# Fitting a nanobody to a GIY-YIG domain

The starting design is a nanobody that lays its CDR3 loop along a strand of the target, a bacterial GIY-YIG domain-containing protein.

Target sequence: MRVGITVYVLRSKLTGKRYVGITNDLPRRLREHQSKASKAGQLLGEFEVLRQEHFASHEAARSREKFLKSGQGRKWLDEQYGTGPARGG

Starting nanobody: QVKLEESGGGSVQAGGSLRLSCAASGHTSGLPTIGWFRQVPGKEREGVARITTGVDLKWYADSVRDRFTISQDNAKNTVYLQMNSLKLEDTAIYYCTLQNLLTRPGEPPEYVWGQGTQVTVSS

Backbone model:
């Protein structure tokens, strides 16, 4: 089977800003961000991974990436992650 | 289903150390993030430390940086939080959490929470 495409969301610890990316190799891409080998990693500083979503096609992944980068996508992300993961038992 | 088994809490004098453990059982997929939140009654929960397994990506709250260390033992599916130089303000209920980062598109995030472990630091 072919390796799928991942759309992922990071959040900067310093600024709280989120980054939406797309990759076919998430572990490698995260290490690039961590080592500051990417512009996104340089801007993010220390960060956390908020989510990843797998897609079978690049077209579906691109569509999701575009949504998450849009104003409606930012609002949706705020609803899921905006106050941090505060969950009661 | 994933279950979390927590241990290591208790009482200690300021300046002392404690080590929390969180053992995950059940099936996980992707690159899960395991870590701790803490809560003082009447206040919001705050993240303490997390590790994204598989890529050894660690995160610490500023208030615990350089005093707490998060680590994992791959052989036992266990994550540890070593808490050194404990202060009165570290007193809280500590909750282990597991976040399965691989989620279906459009669905809310999925978290597993432990029962919570009391940590009490006294002078």
């Amino acid at each position: 089977m072919r390796v799928g495409i991942t759309v992922y969301v990071l959040r900067s610890k310093l600024t709280g800003k989120r980054y939406v990316g797309i990759t076919n190799d998430l572990p490698r891409r995260l290490r690039e961000h961590q080592s500051k080998a990417s512009k996104a990693g340089q801007l993010l500083g220390e960060f956390e991974v908020l989510r990843q979503e797998h897609f079978a096609s690049h077209e579906a992944a691109r569509s999701r990436e575009k949504f998450l980068k849009s104003g409606q996508g930012r609002k949706w992300l705020d609803e899921q992650y905006g106050t941090g993961p505060a969950r009661g038992g | 289903q994933v279950k979390l088994e927590e241990s290591g809490g208790g009482s200690v004098q300021a300046g002392g150390s404690l080590r929390l453990s969180c053992a995950a059982s059940g099936h996980t997929s992707g690159l899960p993030t395991i870590g701790w939140f803490r809560q003082v009654p009447g206040k919001e929960r705050e993240g303490v430390a997390r590790i994204t397994t598989g890529v050894d990506l660690k995160w610490y709250a500023d208030s615990v940086r350089d005093r707490f260390t998060i680590s994992q033992d791959n052989a036992k599916n266990t994550v540890y939080l070593q808490m050194n130089s404990l202060k009165l303000e570290d007193t809280a209920i500590y909750y282990c959490t597991l976040q399965n980062l691989l989620t279906r598109p459009g669905e809310p995030p999925e978290y597993v929470w432990g029962q919570g472990t009391q940590v009490t630091v006294s002078s």

Numbering is sequential along each chain, not an antibody scheme. Binder Leu101 and Thr103 form backbone hydrogen bonds with target Gln52, while CDR1 and CDR2 rest against the helix bearing target Leu26 and Pro27. Binder Arg50, Asp62 and Arg65 form salt bridges with target Glu48, Lys13 and Glu46, respectively.

All structures and effects here come from computation, not from experiment. Each mutant is built on, and compared with, the best design so far, called the incumbent. Changes always refer to the binder.

## The helix face and the strand

What do L57I and Y111F do together? Leu57 in CDR2 rests on target Gln34 and Phe47, and Tyr111 in CDR3 grazes target Arg87.

Prediction: The pair is advantageous and becomes the incumbent. Ile57 meets target Leu30 and Phe47, Phe111 has no lasting contact, and binder Asp56 gains a backbone hydrogen bond to target Gln34. Isoleucine may suit this hydrophobic patch, though neither change is tested alone.

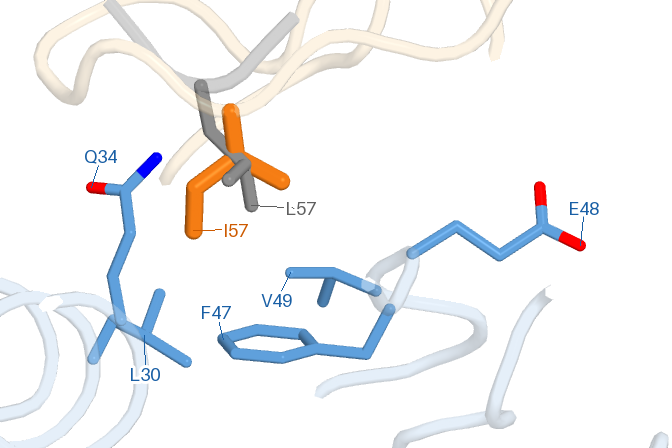
L57I near target Leu30, Gln34 and Phe47, with the old side chain gray, the new one orange and target residues blue. In every panel, a dashed line is a polar contact in that particular model; the text follows the consensus of the predictions, so the two can differ.

How does a mutant with G54K, T103V and R104S fare? Gly54 in CDR2 makes a backbone hydrogen bond to target Arg31. In CDR3, Thr103 and the Arg104 backbone hydrogen-bond to target Arg51.

Prediction: It is advantageous, and all three changes carry forward. Lys54 has no stable partner, Val103 packs against Arg51, and the CDR3 backbone bonds persist. Removing a positive charge near Arg51 may help, but the credit cannot be divided.

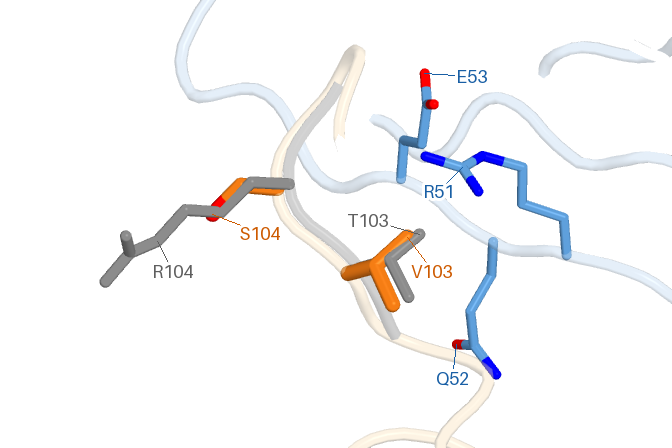
T103V and R104S beside target Arg51, Gln52 and Glu53.

What follows from G30S, P105L and G106S? Gly30 in CDR1 brushes target Gln52. In CDR3, Pro105 sits on target Glu53 and Phe55, and Gly106 lightly touches target Arg51, Glu53, Arg64 and Trp76.

Prediction: The set is severely damaging. The binder shifts, Leu105 packs only against Arg64, neither serine holds a contact, and the Asp62 salt bridge to target Lys13 breaks. Proline and glycine may shape a turn that their replacements distort.

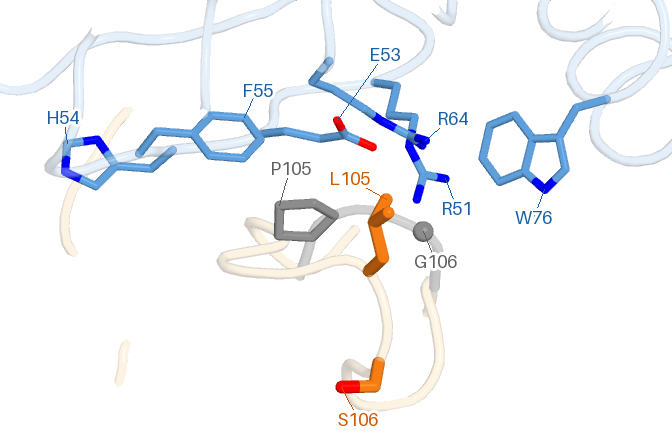
P105L and G106S among target Glu53, Phe55, Arg64 and Trp76.

## Around the edge of the interface

Does P32I matter, given that Pro32 in CDR1 has no regular contact with the target?

Prediction: It is strongly advantageous and joins the incumbent. Ile32 has no regular contact either, but binder Val55 now reaches target Leu30, while binder Leu101 stops packing against target Gln52. The benefit is probably indirect, perhaps through the shape of CDR1.

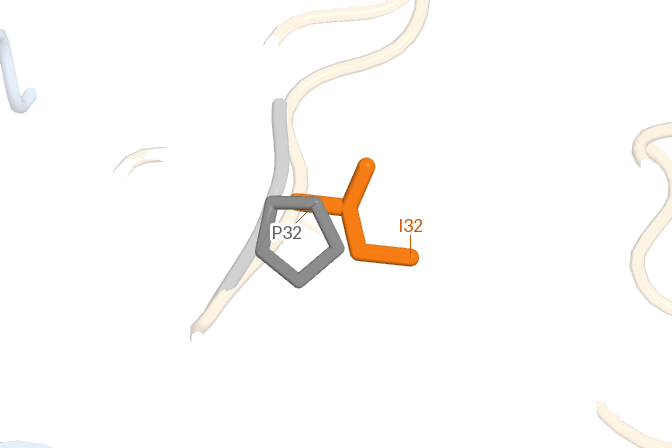
P32I, with no target residue close enough to draw.

What about F111Y, which restores tyrosine where Phe111 makes no consistent contact?

Prediction: The change is tolerated, with about the same result, so the incumbent stays. Tyr111 also lacks a partner, which may be why its hydroxyl matters little.

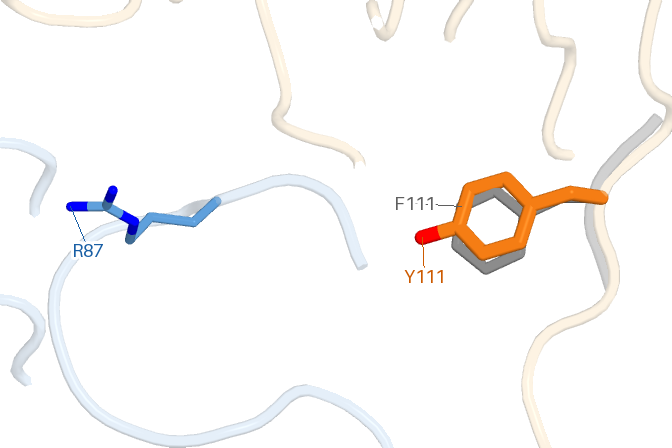
F111Y near target Arg87.

What is the effect of L102I with F111M? Leu102 in CDR3 lies across target Gln52, Glu53 and His54, while Phe111 stays clear of the target.

Prediction: This mutant is severely damaging. Ile102 misses Glu53, and Met111 finds no partner. Binder Leu31 loses its backbone hydrogen bond to Gln52, and binder Ile57 leaves target Leu30. Branching nearer the backbone at 102 may fit the strand poorly, although Met111 could contribute.

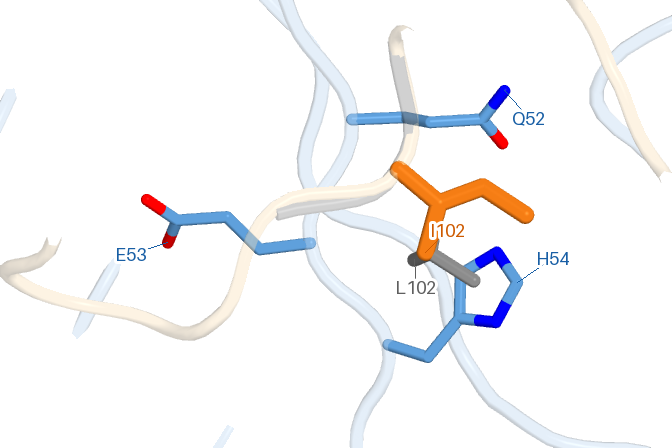
L102I against target Gln52, Glu53 and His54.

How does W59L fare, when Trp59 in CDR2 leans on target Lys13?

Prediction: Here it is severely damaging. The binder moves, Leu59 has no settled contact, and the Asp62 salt bridge to Lys13 is lost, along with Val55's packing against target Leu30. The smaller side chain apparently fails to hold the pose in this particular sequence.

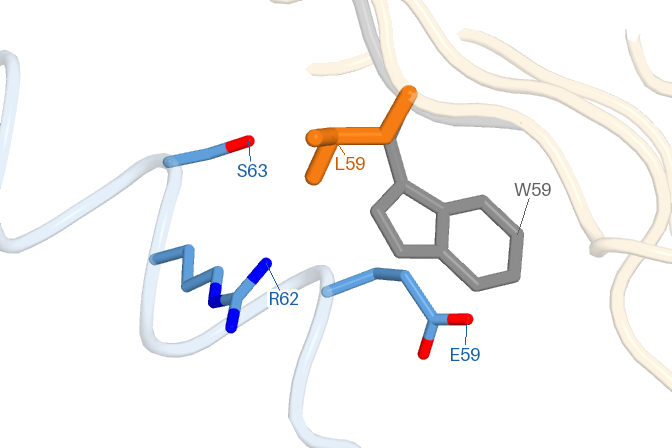
W59L, with the old binder laid onto the new pose, near target Glu59, Arg62 and Ser63.

## CDR1 and the charged edge of the strand

What happens with G30P, L31I and R50I? Gly30 skims target Gln52, and Leu31 packs against target Leu26 and Gln52, also bonding to the latter through its backbone. Arg50 in CDR2 pairs with target Glu48 and touches target Pro85.

Prediction: The trio is severely damaging, leaving no reliable binding arrangement. Losing the salt bridge is one plausible cause, and stiffening CDR1 with proline is another.

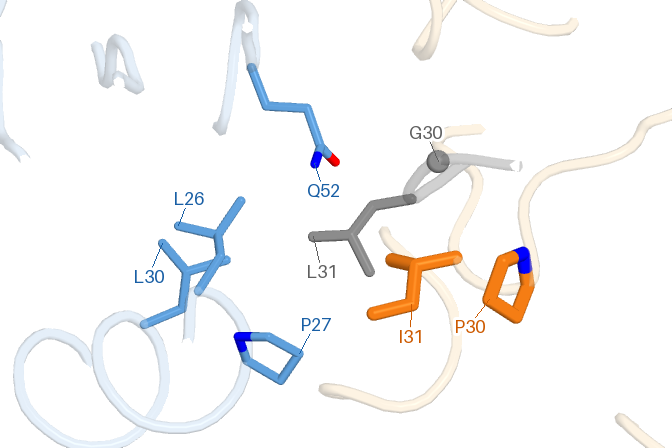
L31I and G30P, laid onto the earlier design's pose, near target Leu26, Pro27 and Gln52.

And L31I combined with L102S and S104E? Leu31 contacts target Leu26 and Gln52, Leu102 covers target Gln52 to His54, and the Ser104 backbone bonds to target Arg51.

Prediction: The combination is damaging. Ile31 only grazes its partners, Ser102 trades its packing for a hydrogen bond to Gln52, and Glu104 keeps the backbone bond without adding a salt bridge. Reduced packing at both leucine sites probably explains the decline.

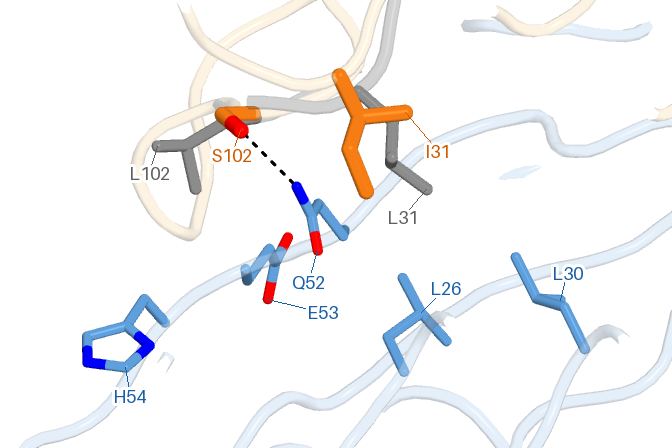
L102S and L31I near target Leu26, Gln52, Glu53 and His54.

Where do R50W, L102I and S104G lead? They replace the arginine paired with target Glu48, the leucine over target Gln52 to His54, and the serine whose backbone bonds to target Arg51.

Prediction: Together they are severely damaging, and the binder cannot be placed with confidence. Tryptophan cannot balance the charge of Glu48, and glycine may loosen CDR3, but their effects are not separated.

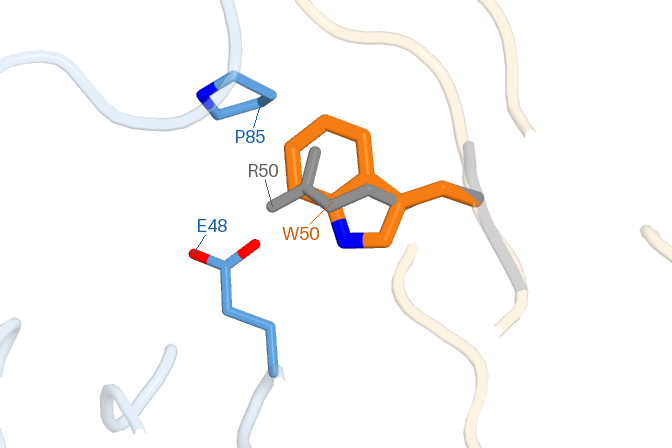
R50W, laid onto the earlier design's pose, beside target Glu48 and Pro85.

What comes of two tyrosines, R50Y and L102Y? Arg50 again starts out paired with target Glu48, and Leu102 rests on target Gln52, Glu53 and His54.

Prediction: This too is severely damaging, with no dependable pose. Tyrosine can hydrogen-bond but lacks arginine's charge, and its ring may be awkward at 102.

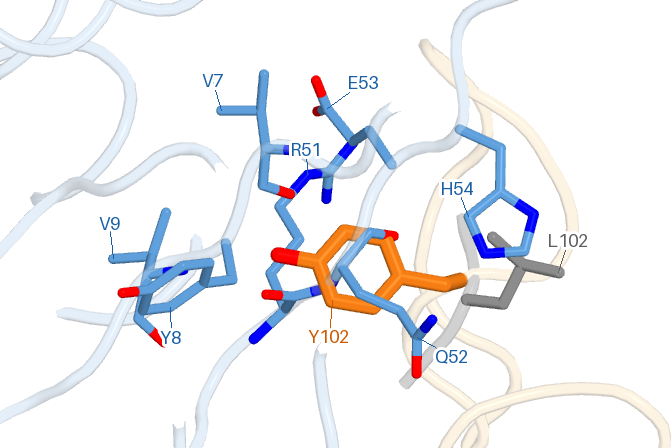
L102Y, laid onto the earlier design's pose, near target Tyr8, Gln52 and His54.

## CDR3 and its neighbors

How do L102F, V103T and E110Y combine? Leu102 spans target Gln52 to His54, Val103 packs against target Arg51, and Glu110 in CDR3 has no fixed partner.

Prediction: The changes are severely damaging. Phe102 keeps Gln52 and His54 but misses Glu53, Thr103 keeps valine's contacts, and Tyr110 adds none. These small differences do not fully explain so large a drop.

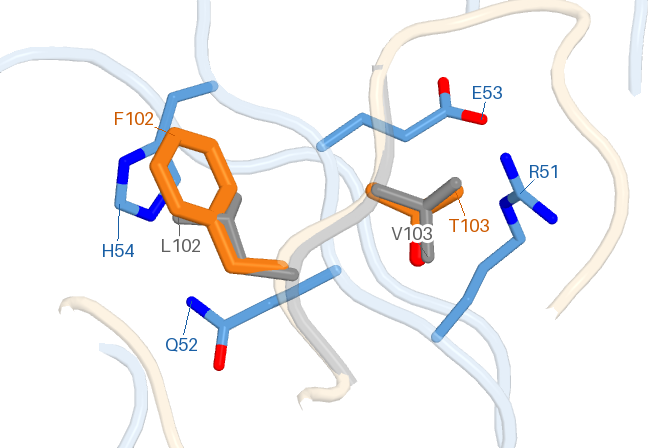
L102F and V103T along target Arg51 to His54.

What does S104P do at a position that bonds to target Arg51 through its backbone?

Prediction: It is tolerated but brings no clear gain, and Ser104 stays. Pro104 keeps the bond, although binder Asp62 loses its salt bridge to target Lys13. Arginine, serine, glutamate and proline all preserve the backbone bond, suggesting that it depends little on the side chain.

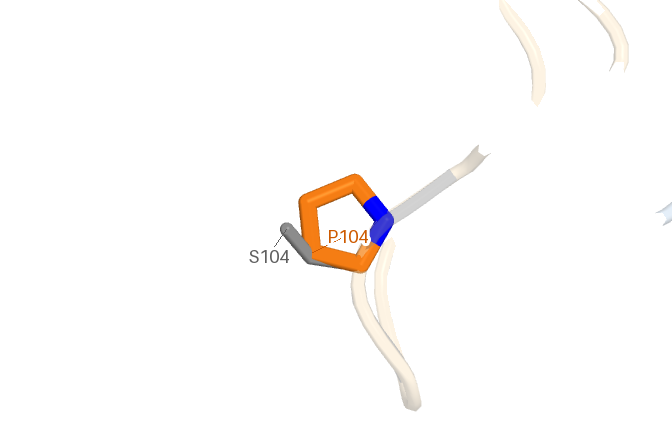
S104P, with no target residue near enough to draw.

What results from R50V, V55I and V103Y? Arg50 pairs with target Glu48, Val55 in CDR2 touches target Pro27 and Leu30, and Val103 lies against target Arg51.

Prediction: The mutant is severely damaging and has no trustworthy pose. Every Arg50 replacement so far shares this fate, which points to the salt bridge, although each comes with other changes.

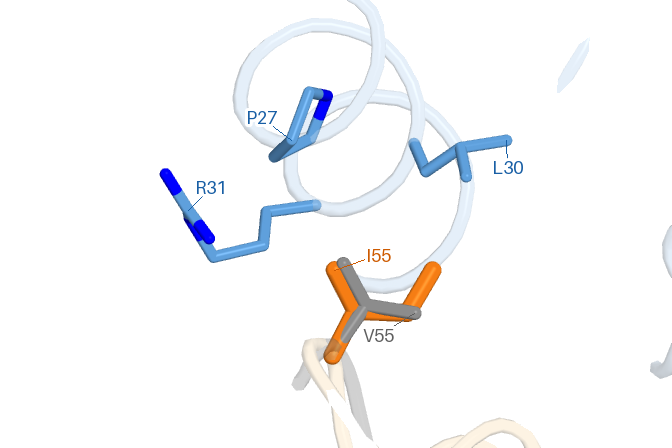
V55I, laid onto the earlier design's pose, near target Pro27, Leu30 and Arg31.

How does the strand receive L102Y and P105Y? Leu102 contacts target Gln52 to His54, and Pro105 now nestles against target Glu53, Phe55 and Arg64.

Prediction: The pair is severely damaging. Both tyrosines miss Glu53 while keeping the other partners. Their rings may fit less closely, and removing proline may relax the turn.

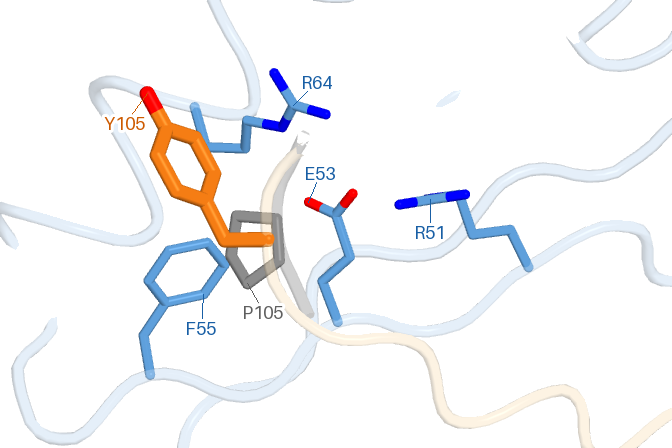
P105Y among target Arg51, Glu53, Phe55 and Arg64.

What do G30A, T52S and G106S bring? Gly30 brushes target Gln52, Thr52 in CDR2 has no sustained contact, and Gly106 skims target Arg51, Glu53, Arg64 and Trp76.

Prediction: They are severely damaging, and no convincing pose emerges. The old contacts are too light to explain this. The glycines may permit backbone shapes that other residues resist.

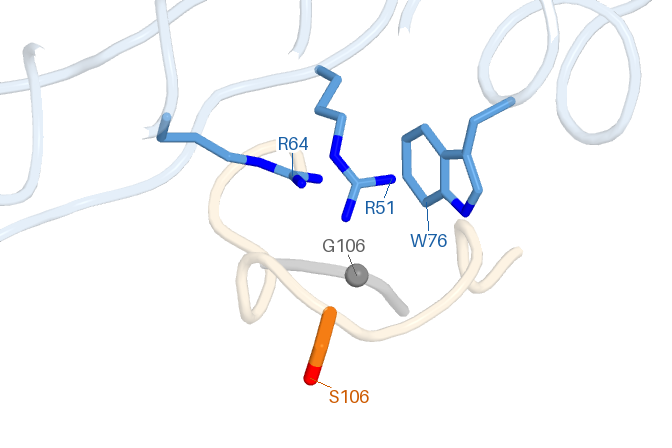
G106S near target Arg51, Arg64 and Trp76.

What is the effect of L101N? Leu101 in CDR3 packs against target Val49 and shares a backbone hydrogen bond with target Gln52.

Prediction: The change is severely damaging by itself. Asn101 keeps both contacts and adds hydrogen bonds to the backbone of target Val49 and Leu50, while binder Leu31 loses its bond to Gln52. The new bonds probably do not repay the cost of putting a polar amide in a hydrophobic spot.

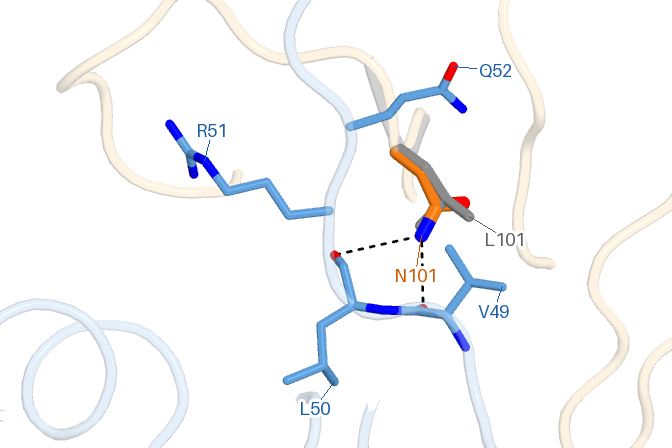
L101N beside target Val49, Leu50 and Gln52.

How do W59L, E110D and F111Y fare together? Trp59 rests on target Lys13, whereas Glu110 and Phe111 have no persistent contacts.

Prediction: The set is advantageous and becomes the incumbent. Leu59 now packs against target Lys13, Glu46 and Glu48, while Asp110 and Tyr111 remain without partners. Since W59L alone is damaging and F111Y alone is neutral, the gain seems to depend on the combination, perhaps through an indirect effect of Asp110. The contacts do not show how.

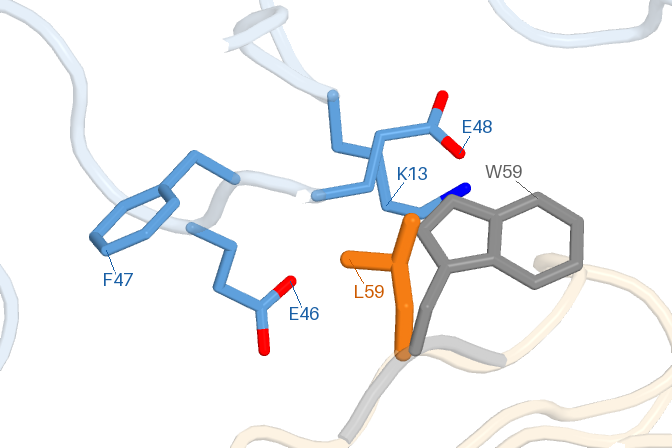
W59L beside target Lys13, Glu46, Phe47 and Glu48.

## The interface as a whole

This last mutant is the best overall, with a confidently modelled interface and a large predicted advantage over the start. It carries P32I, G54K, L57I, W59L, T103V, R104S and E110D, with position 111 back to tyrosine.

Final nanobody: QVKLEESGGGSVQAGGSLRLSCAASGHTSGLITIGWFRQVPGKEREGVARITTKVDIKLYADSVRDRFTISQDNAKNTVYLQMNSLKLEDTAIYYCTLQNLLVSPGEPPDYVWGQGTQVTVSS

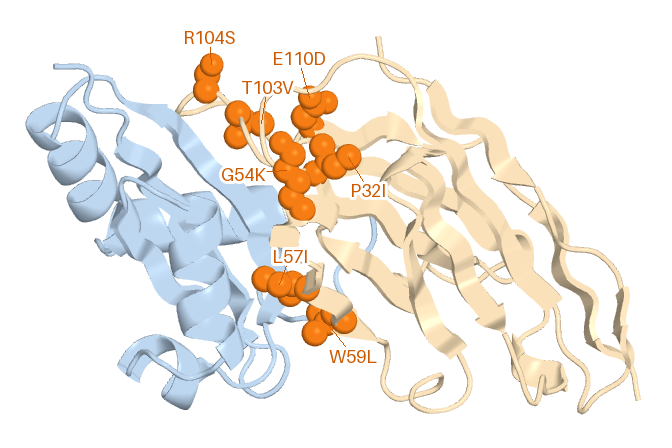
The final complex, with the target pale blue, the binder pale orange and side chains that differ from the start as orange spheres.

The predictions favor a binder whose CDR3 backbone pairs with target Gln52, with hydrophobic Leu101 against target Val49, Leu102 across Gln52 to His54, Val103 on Arg51 and Pro105 by Phe55. On the target's helix face and neighboring Phe47, they favor the aliphatic binder residues Leu31, Val55 and Ile57, with Ile32 helping indirectly. They also favor keeping positive Arg50 opposite target Glu48. Binder positions 104 and 111 allow some variety, while leucine at 59 is favored only alongside Asp110 and Tyr111.

The predictions argue against a polar residue at 101. They also discourage replacing Arg50, Leu102, Pro105 or the glycines at 30 and 106, though that evidence comes entirely from mutants with several changes.